Q: The target is an N-acetyltransferase domain-containing protein from Prevotellaceae: MNDAILLRAIEPEDLGFLYEIENDPSIWSVGTPTAPYSHYALKQYLENQPQDLFQTKQLRMIIEQNGKSVGILDLFNYNANDGRAEVGISILKSERGKGIATQALKKLEQHARRLLNLHQLYALVSTSANPGSSRVFEKSGYKNIATLPQWHFTYGTFEDISVFQLFLD

The starting design is a 68-residue minibinder: MNEREYSRALNDFIIAVFNADDEEQAREAYDLYREQLGALVDDEEAREELLERFREFIEEYEESLAAE

This is the structural model for those sequences.
Amino acid sequence: MNDAILLRAIEPEDLGFLYEIENDPSIWSVGTPTAPYSHYALKQYLENQPQDLFQTKQLRMIIEQNGKSVGILDLFNYNANDGRAEVGISILKSERGKGIATQALKKLEQHARRLLNLHQLYALVSTSANPGSSRVFEKSGYKNIATLPQWHFTYGTFEDISVFQLFLD
Amino acid sequence: MNEREYSRALNDFIIAVFNADDEEQAREAYDLYREQLGALVDDEEAREELLERFREFIEEYEESLAAE
Repeated sequence: MNDAILLRAIEPEDLGFLYEIENDPSIWSVGTPTAPYSHYALKQYLENQPQDLFQTKQLRMIIEQNGKSVGILDLFNYNANDGRAEVGISILKSERGKGIATQALKKLEQHARRLLNLHQLYALVSTSANPGSSRVFEKSGYKNIATLPQWHFTYGTFEDISVFQLFLD
Repeated sequence: MNEREYSRALNDFIIAVFNADDEEQAREAYDLYREQLGALVDDEEAREELLERFREFIEEYEESLAAE
């Protein structure tokens, strides 16, 4: 039995899926790109502008399993000089608990140093709202190195954010 | 040069490498996209820089195999 995932580029046809993920209040990372989600804005963004990681400092990928979109994996705040990038990951609620996030993070870990010249990856996670997110990063070898008090404002409250970090060999 | 086409090919290359399960698959992705990206770059200096990065990756990969 092979439940392997596949990463692919975002396409304009993914807009409905992106809205489905955006409506999920259990966001695993607060650094998720905030580009406009209107059909017009996303279509213009994807069709008319260069959209590579080195120019925009971000790369948004669809996670597929068995031909089905199940999540989003993001790199952003790519900083070539300092050798770091922030990781964002979101898995459809119905697809959680299947090891999908762990597989996606492993793909980044395996190649980010050589391919992107990165020294480290990091993630910002609301652990009070999403304790499952902390477990995924910890299982993937990230270390919780700091708490940022009241770093994120959502639904009328300020939440603490945990900083997870993985050095790449 | 069509910058959108180049940026798309570059992202596809990055994603293809992330999908690789081992160094052989990663090398296959590098080989496949080296020619595609080179063909999209009109500026001779920029093309030479791109090809040099691919050569460095292939050399590192071959050195890794020899160490085994």

How does it sit?

A: Mostly on its first helix. Binder L10, F13, I14, I15, V17 and F18 supply the nonpolar contacts, while S7, N11 and N19 form hydrogen bonds. From the other helices, E23 and E60 make salt bridges with target R114. All structures and binding outcomes here are computed predictions, not measurements.

Q: Binder I15 rests against target L7, R8, A9 and M61. Characterise the binding outcome of I15D.

A: Predicted binding is severely impaired, and no reliable pose emerges. Burying a charge in this largely nonpolar patch is probably too costly. The baseline stays.

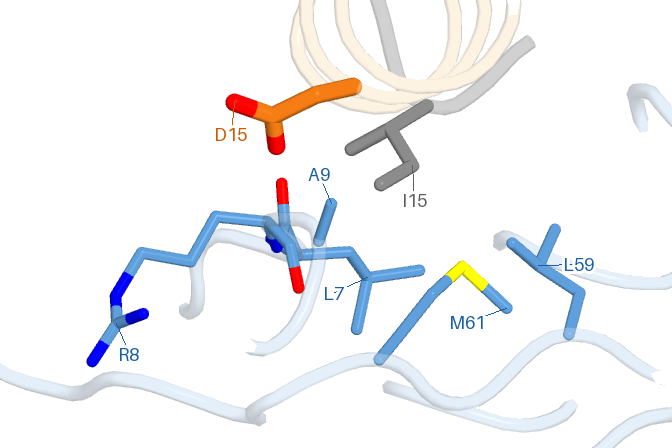
I15D near target L7, R8, A9, L59 and M61, with the old side chain gray, the new one orange and target residues blue. Each close-up shows one of several predicted models, with close polar atoms joined by dashes; the description keeps to bonds found in a majority of the models.

Q: Binder E60 pairs with target R114. How does E60R alter recognition?

A: Predicted recognition is about unchanged, so the swap is dropped. Arginine only grazes target R114, and binder E23 loses its bridge too, suggesting that these charge pairs contribute little.

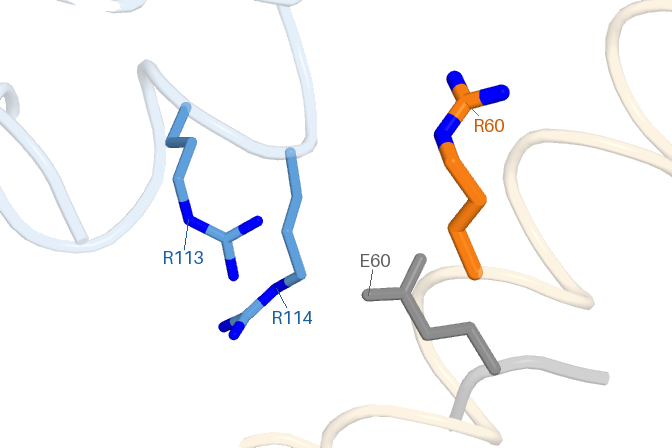
E60R beside target R113 and R114.

Q: Binder F13 lies against target L115. Does F13Q give better affinity than the baseline?

A: No, predicted affinity is far poorer. Glutamine finds no lasting contact, binder I14 leaves target L53, and A20 loses its hydrogen bond to target H111. The ring may support the surrounding interface, so it stays.

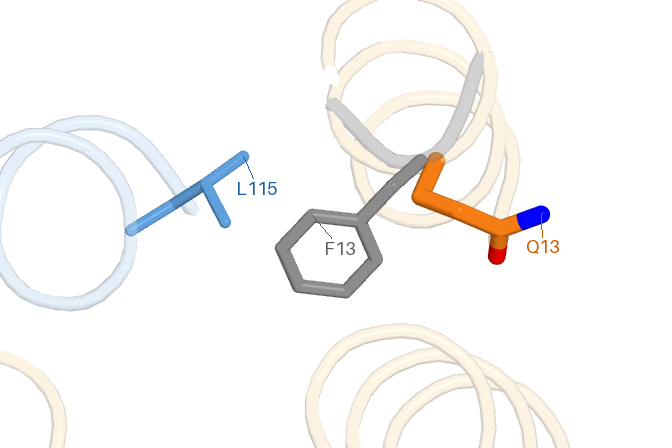
F13Q beside target L115.

Q: Binder E3 has no steady hold on the target. Is E3R expected to increase affinity?

A: No real change is expected. Arginine finds no partner either, which probably makes the charge unimportant here. E3 remains.

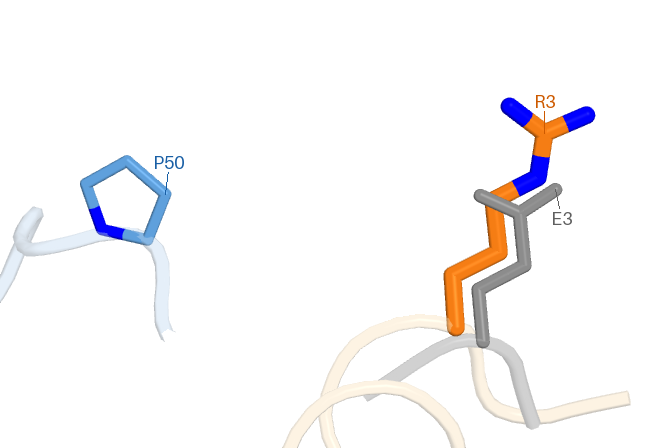
E3R near target P50.

Q: Binder I14 nestles among target L53, F54, L59 and L115. What is the outcome of I14L?

A: Modelled binding is essentially unchanged. Leucine keeps all four neighbours and adds target L116, so either shape seems to fit. The baseline keeps I14.

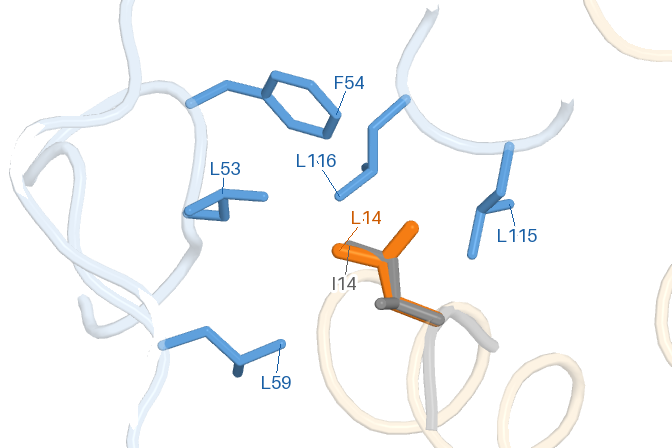
I14L among target L53, F54, L59, L115 and L116.

Q: Binder R4 hydrogen-bonds to the backbone of target E47, and I15 covers the patch around target L7 and M61. How do R4I and I15N together alter recognition?

A: Predicted recognition worsens drastically, with no dependable pose, and both are discarded. A polar group at 15 is a plausible cause, given I15D, but R4I is not tested alone.

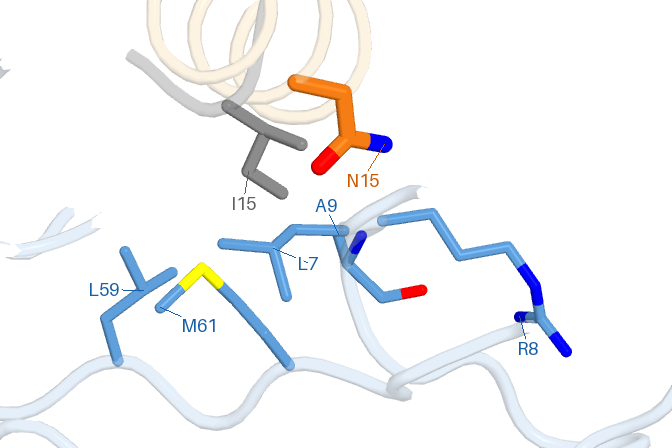
I15N near target L7, R8, A9, L59 and M61.

Q: Binder S64, in the third helix, just brushes target R114. Does S64A give better affinity?

A: Yes, predicted affinity is better, and this candidate becomes the baseline. Alanine makes no steady target contact, so the contacts don't explain it. Its preference for helices may help.

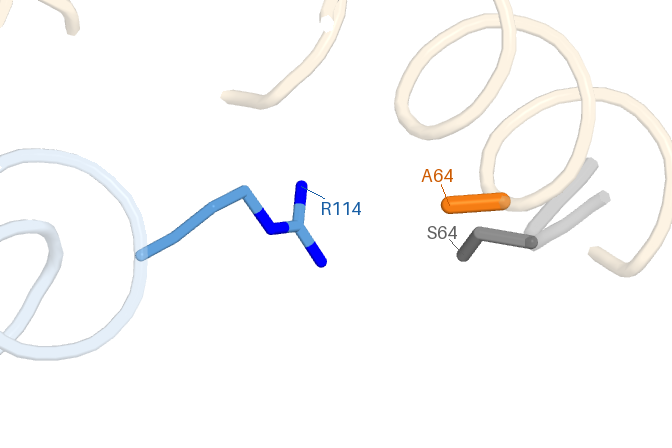
S64A beside target R114.

Q: Binder D12 grazes target A9, while N19 touches target L6 and L7 and hydrogen-bonds to the L7 backbone. Are D12Q and N19Q expected to increase affinity?

A: No, a decrease is expected, and neither is kept. Q12 has no lasting contact, while Q19 keeps the backbone bond and also reaches target I5 and K107. Those additions leave the decline unexplained, and either swap could be responsible.

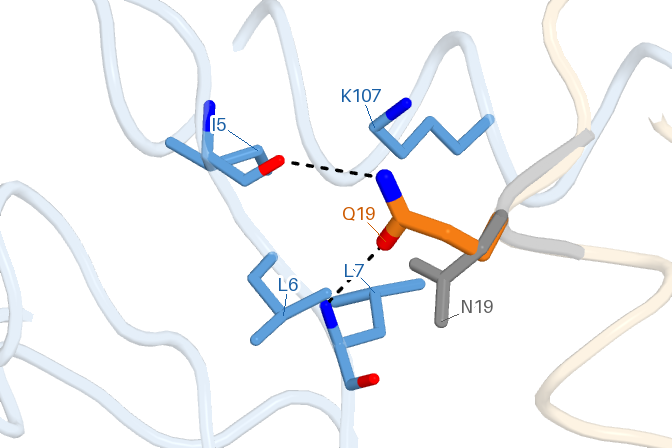
N19Q with target I5, L6, L7 and K107.

Q: In this baseline, binder E60 only skims target R114. Characterise the outcome of E60H.

A: Predicted binding is impaired, so E60 stays. Histidine meets target N117 and hydrogen-bonds to it. The ring may suit this edge poorly, though the contacts show no clear cause.

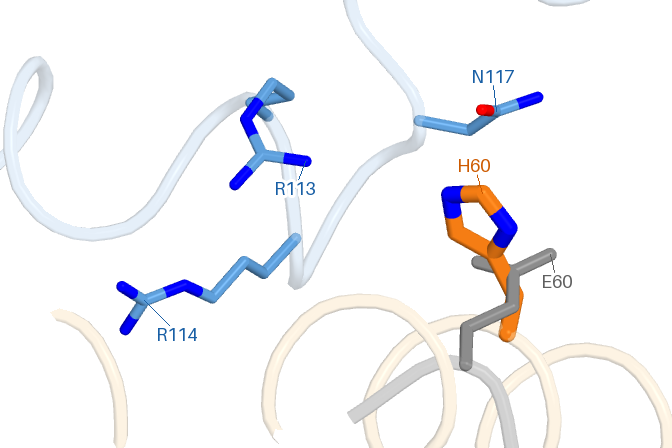
E60H near target R113, R114 and N117, with the old binder laid onto the new pose.

Q: Binder I14 still sits among target L53, F54, L59 and L115. How does I14T alter recognition?

A: Predicted recognition is about the same. Threonine makes only glancing contacts, while binder S7 gains hydrogen bonds to the target backbone and N11 loses them. That rearrangement may offset the lost packing. The swap is not adopted.

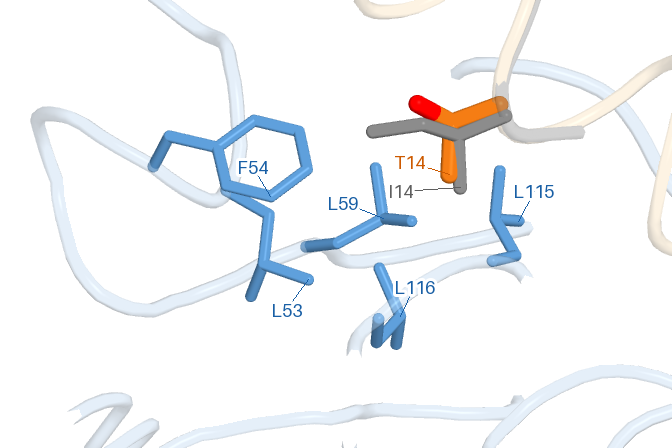
I14T among target L53, F54, L59, L115 and L116.

Q: Binder E52, in the third helix, has no regular target partner. Does E52R give better affinity?

A: No, computed affinity is poorer, and E52 remains. Arginine has no partner either, though binder F18 loses touch with target A112. Any effect is presumably indirect, perhaps through the binder's own charge balance.

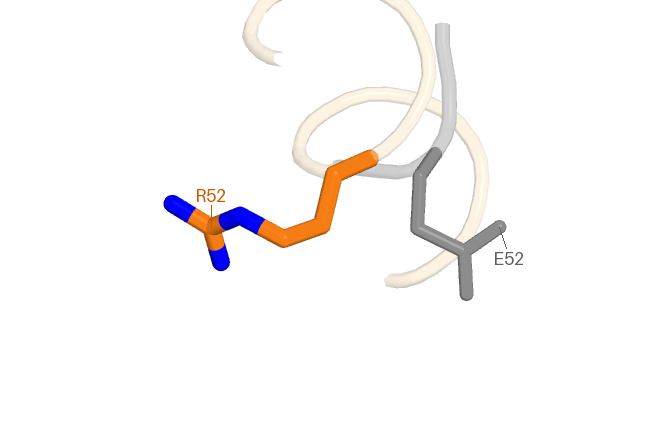
E52R, with the old binder laid onto the new pose and no target residue close enough to draw.

Q: Binder N19 lies by target L6 and bonds to the L7 backbone. Is N19Y expected to increase affinity?

A: No, a large decrease is expected, and no trustworthy pose is found. Tyrosine is probably too bulky and cannot reproduce the short amide's hydrogen bond. N19 stays.

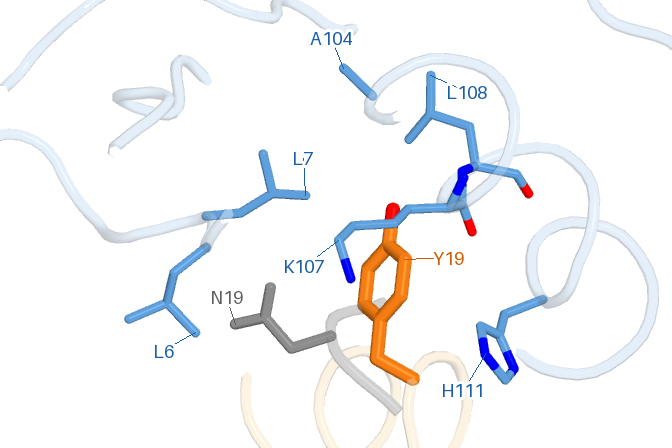
N19Y laid onto the earlier design's pose, near target L6, L7, A104, K107, L108 and H111.

Q: Binder L37, in the second helix, has no steady target contact, and E60 skims target R114. What is the outcome of L37A with E60Q?

A: Predicted binding improves, and both enter the baseline. A37 remains out of contact, while Q60 hydrogen-bonds to the backbone of target R114 and L115. An amide can donate to carbonyls at a helix end, as glutamate cannot, but neither swap can be credited alone.

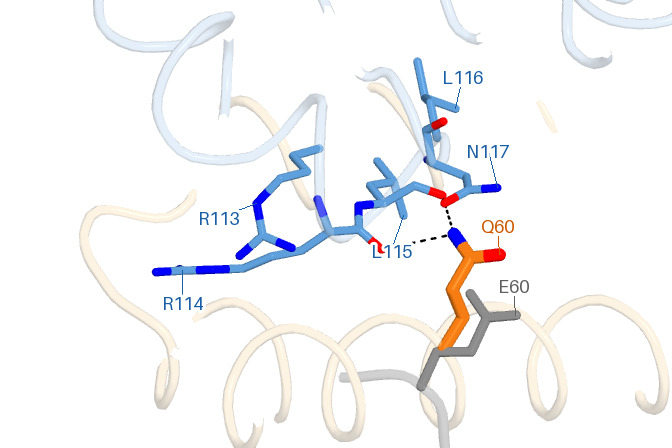
E60Q near target R113 to N117, with the old binder laid onto the new pose.

Q: Binder F57, in the third helix, leans on target F54 and L115. How does F57L alter recognition?

A: Predicted recognition improves, making this the baseline. Leucine keeps only target F54, while binder I14 gains contact with target L53 and S7 regains a bond to target Q55. The smaller side chain may let the first helix settle better.

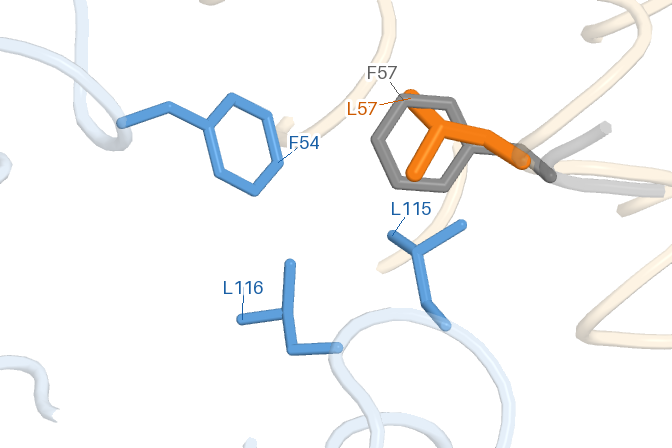
F57L beside target F54, L115 and L116.

Q: Binder L57 now touches target F54. Does L57P give better affinity?

A: No, predicted affinity is poorer, so leucine stays. Proline contacts target L115 instead, and binder Q60 and Y61 lose their bonds to the target backbone. Proline probably distorts the helix carrying them.

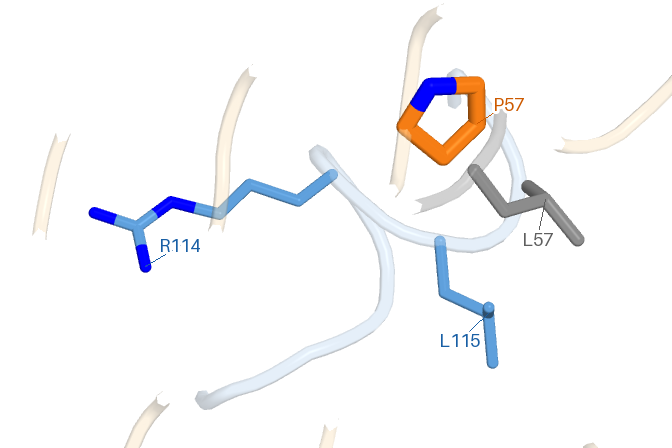
L57P near target R114 and L115, with the old binder laid onto the new pose.

Q: Binder I15 currently touches target L7, R8, A9, L59 and M61. Is I15V expected to increase affinity?

A: No real change is expected, and I15 is retained. Valine keeps every neighbour but target L59. Given the polar variants, nonpolar character seems to matter more than the extra carbon.

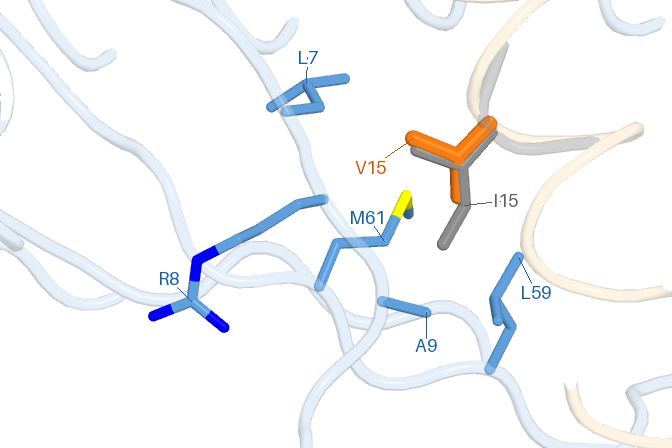
I15V against target L7, R8, A9, L59 and M61.

Q: Binder N11 touches target D52 and L59 and bonds to the L53 backbone, while L57 meets target F54. Characterise N11S with L57V.

A: Modelled binding is impaired, and both are dropped. Serine bonds to the backbone of target Q51 instead, and valine scarcely reaches target L115. Both may be too short, and valine suits helices less well, but their effects cannot be separated.

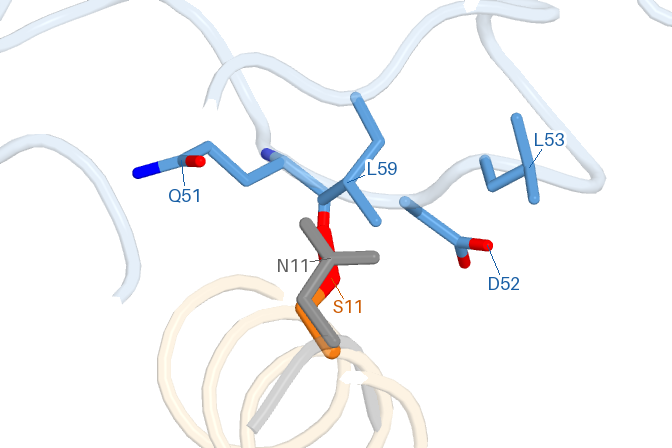
N11S near target Q51, D52, L53 and L59.

Q: Binder Q60 hydrogen-bonds to the backbone of target L115. How does Q60N alter recognition?

A: Predicted recognition is about unchanged. Asparagine loses that bond and merely brushes target R114, so the bond appears dispensable. The baseline keeps Q60.

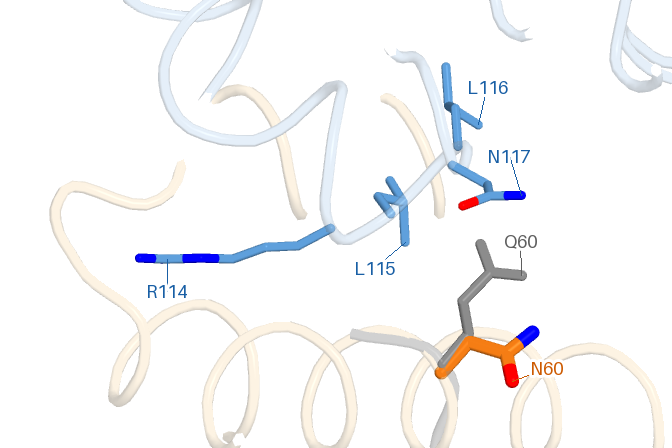
Q60N near target R114, L115, L116 and N117.

Q: Binder S7 touches target Q51 and bonds to D52 and Q55, while binder N19 touches target L6 and bonds to the L7 backbone. Do S7H and N19I give better affinity?

A: No, predicted affinity is far poorer, and neither is kept. Histidine still bonds to target D52 but not Q55, and isoleucine touches target L7 without a hydrogen bond. Losing the amide may hurt, as with N19Y, though S7H could contribute.

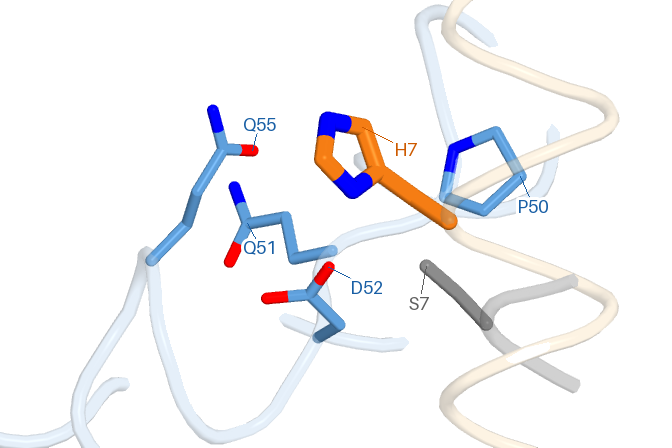
S7H near target P50, Q51, D52 and Q55.

Q: Which design comes out best overall?

A: The one carrying L37A, F57L, E60Q and S64A: MNEREYSRALNDFIIAVFNADDEEQAREAYDLYREQAGALVDDEEAREELLERFRELIEQYEEALAAE

It is predicted to bind far better than the start, with a confidently modelled interface. Its third helix lies along the target, with Y61, A64, L65 and E68 gathered around target R113 to L115.

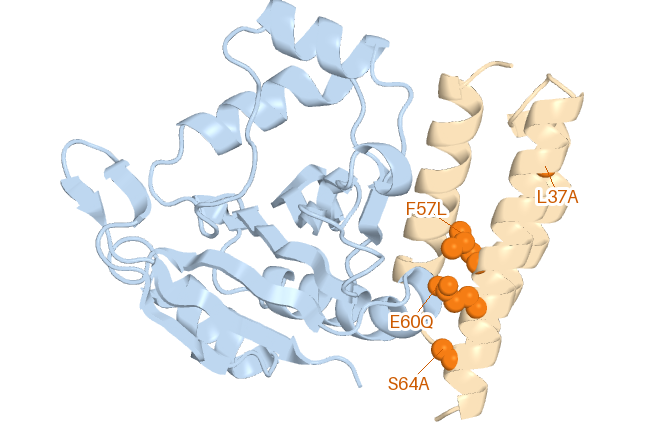
The final complex, with the target pale blue, the binder pale orange and side chains that differ from the start as orange spheres.

Q: What does this target want from a binder?

A: The predictions favor a nonpolar first-helix face with polar anchors at its edges. Binder position 15 suits isoleucine or valine against target L7, A9 and M61, and 19 suits asparagine bonded to the target L7 backbone. Phenylalanine is preferred to glutamine at 13, although its direct contact comes and goes, whereas 14 tolerates leucine or threonine. F18, lying against target L75, L108 and H111, looks central but is never varied. S7 and N11 anchor the stretch from target Q51 to Q55, though neither is swapped alone.

In the third helix, the predictions favor leucine at 57 and alanine at 64, and accept either amide at 60, with glutamine arriving alongside A37. They argue against charge at 15, a bulky ring at 19, arginine at 52, proline at 57 and histidine at 60.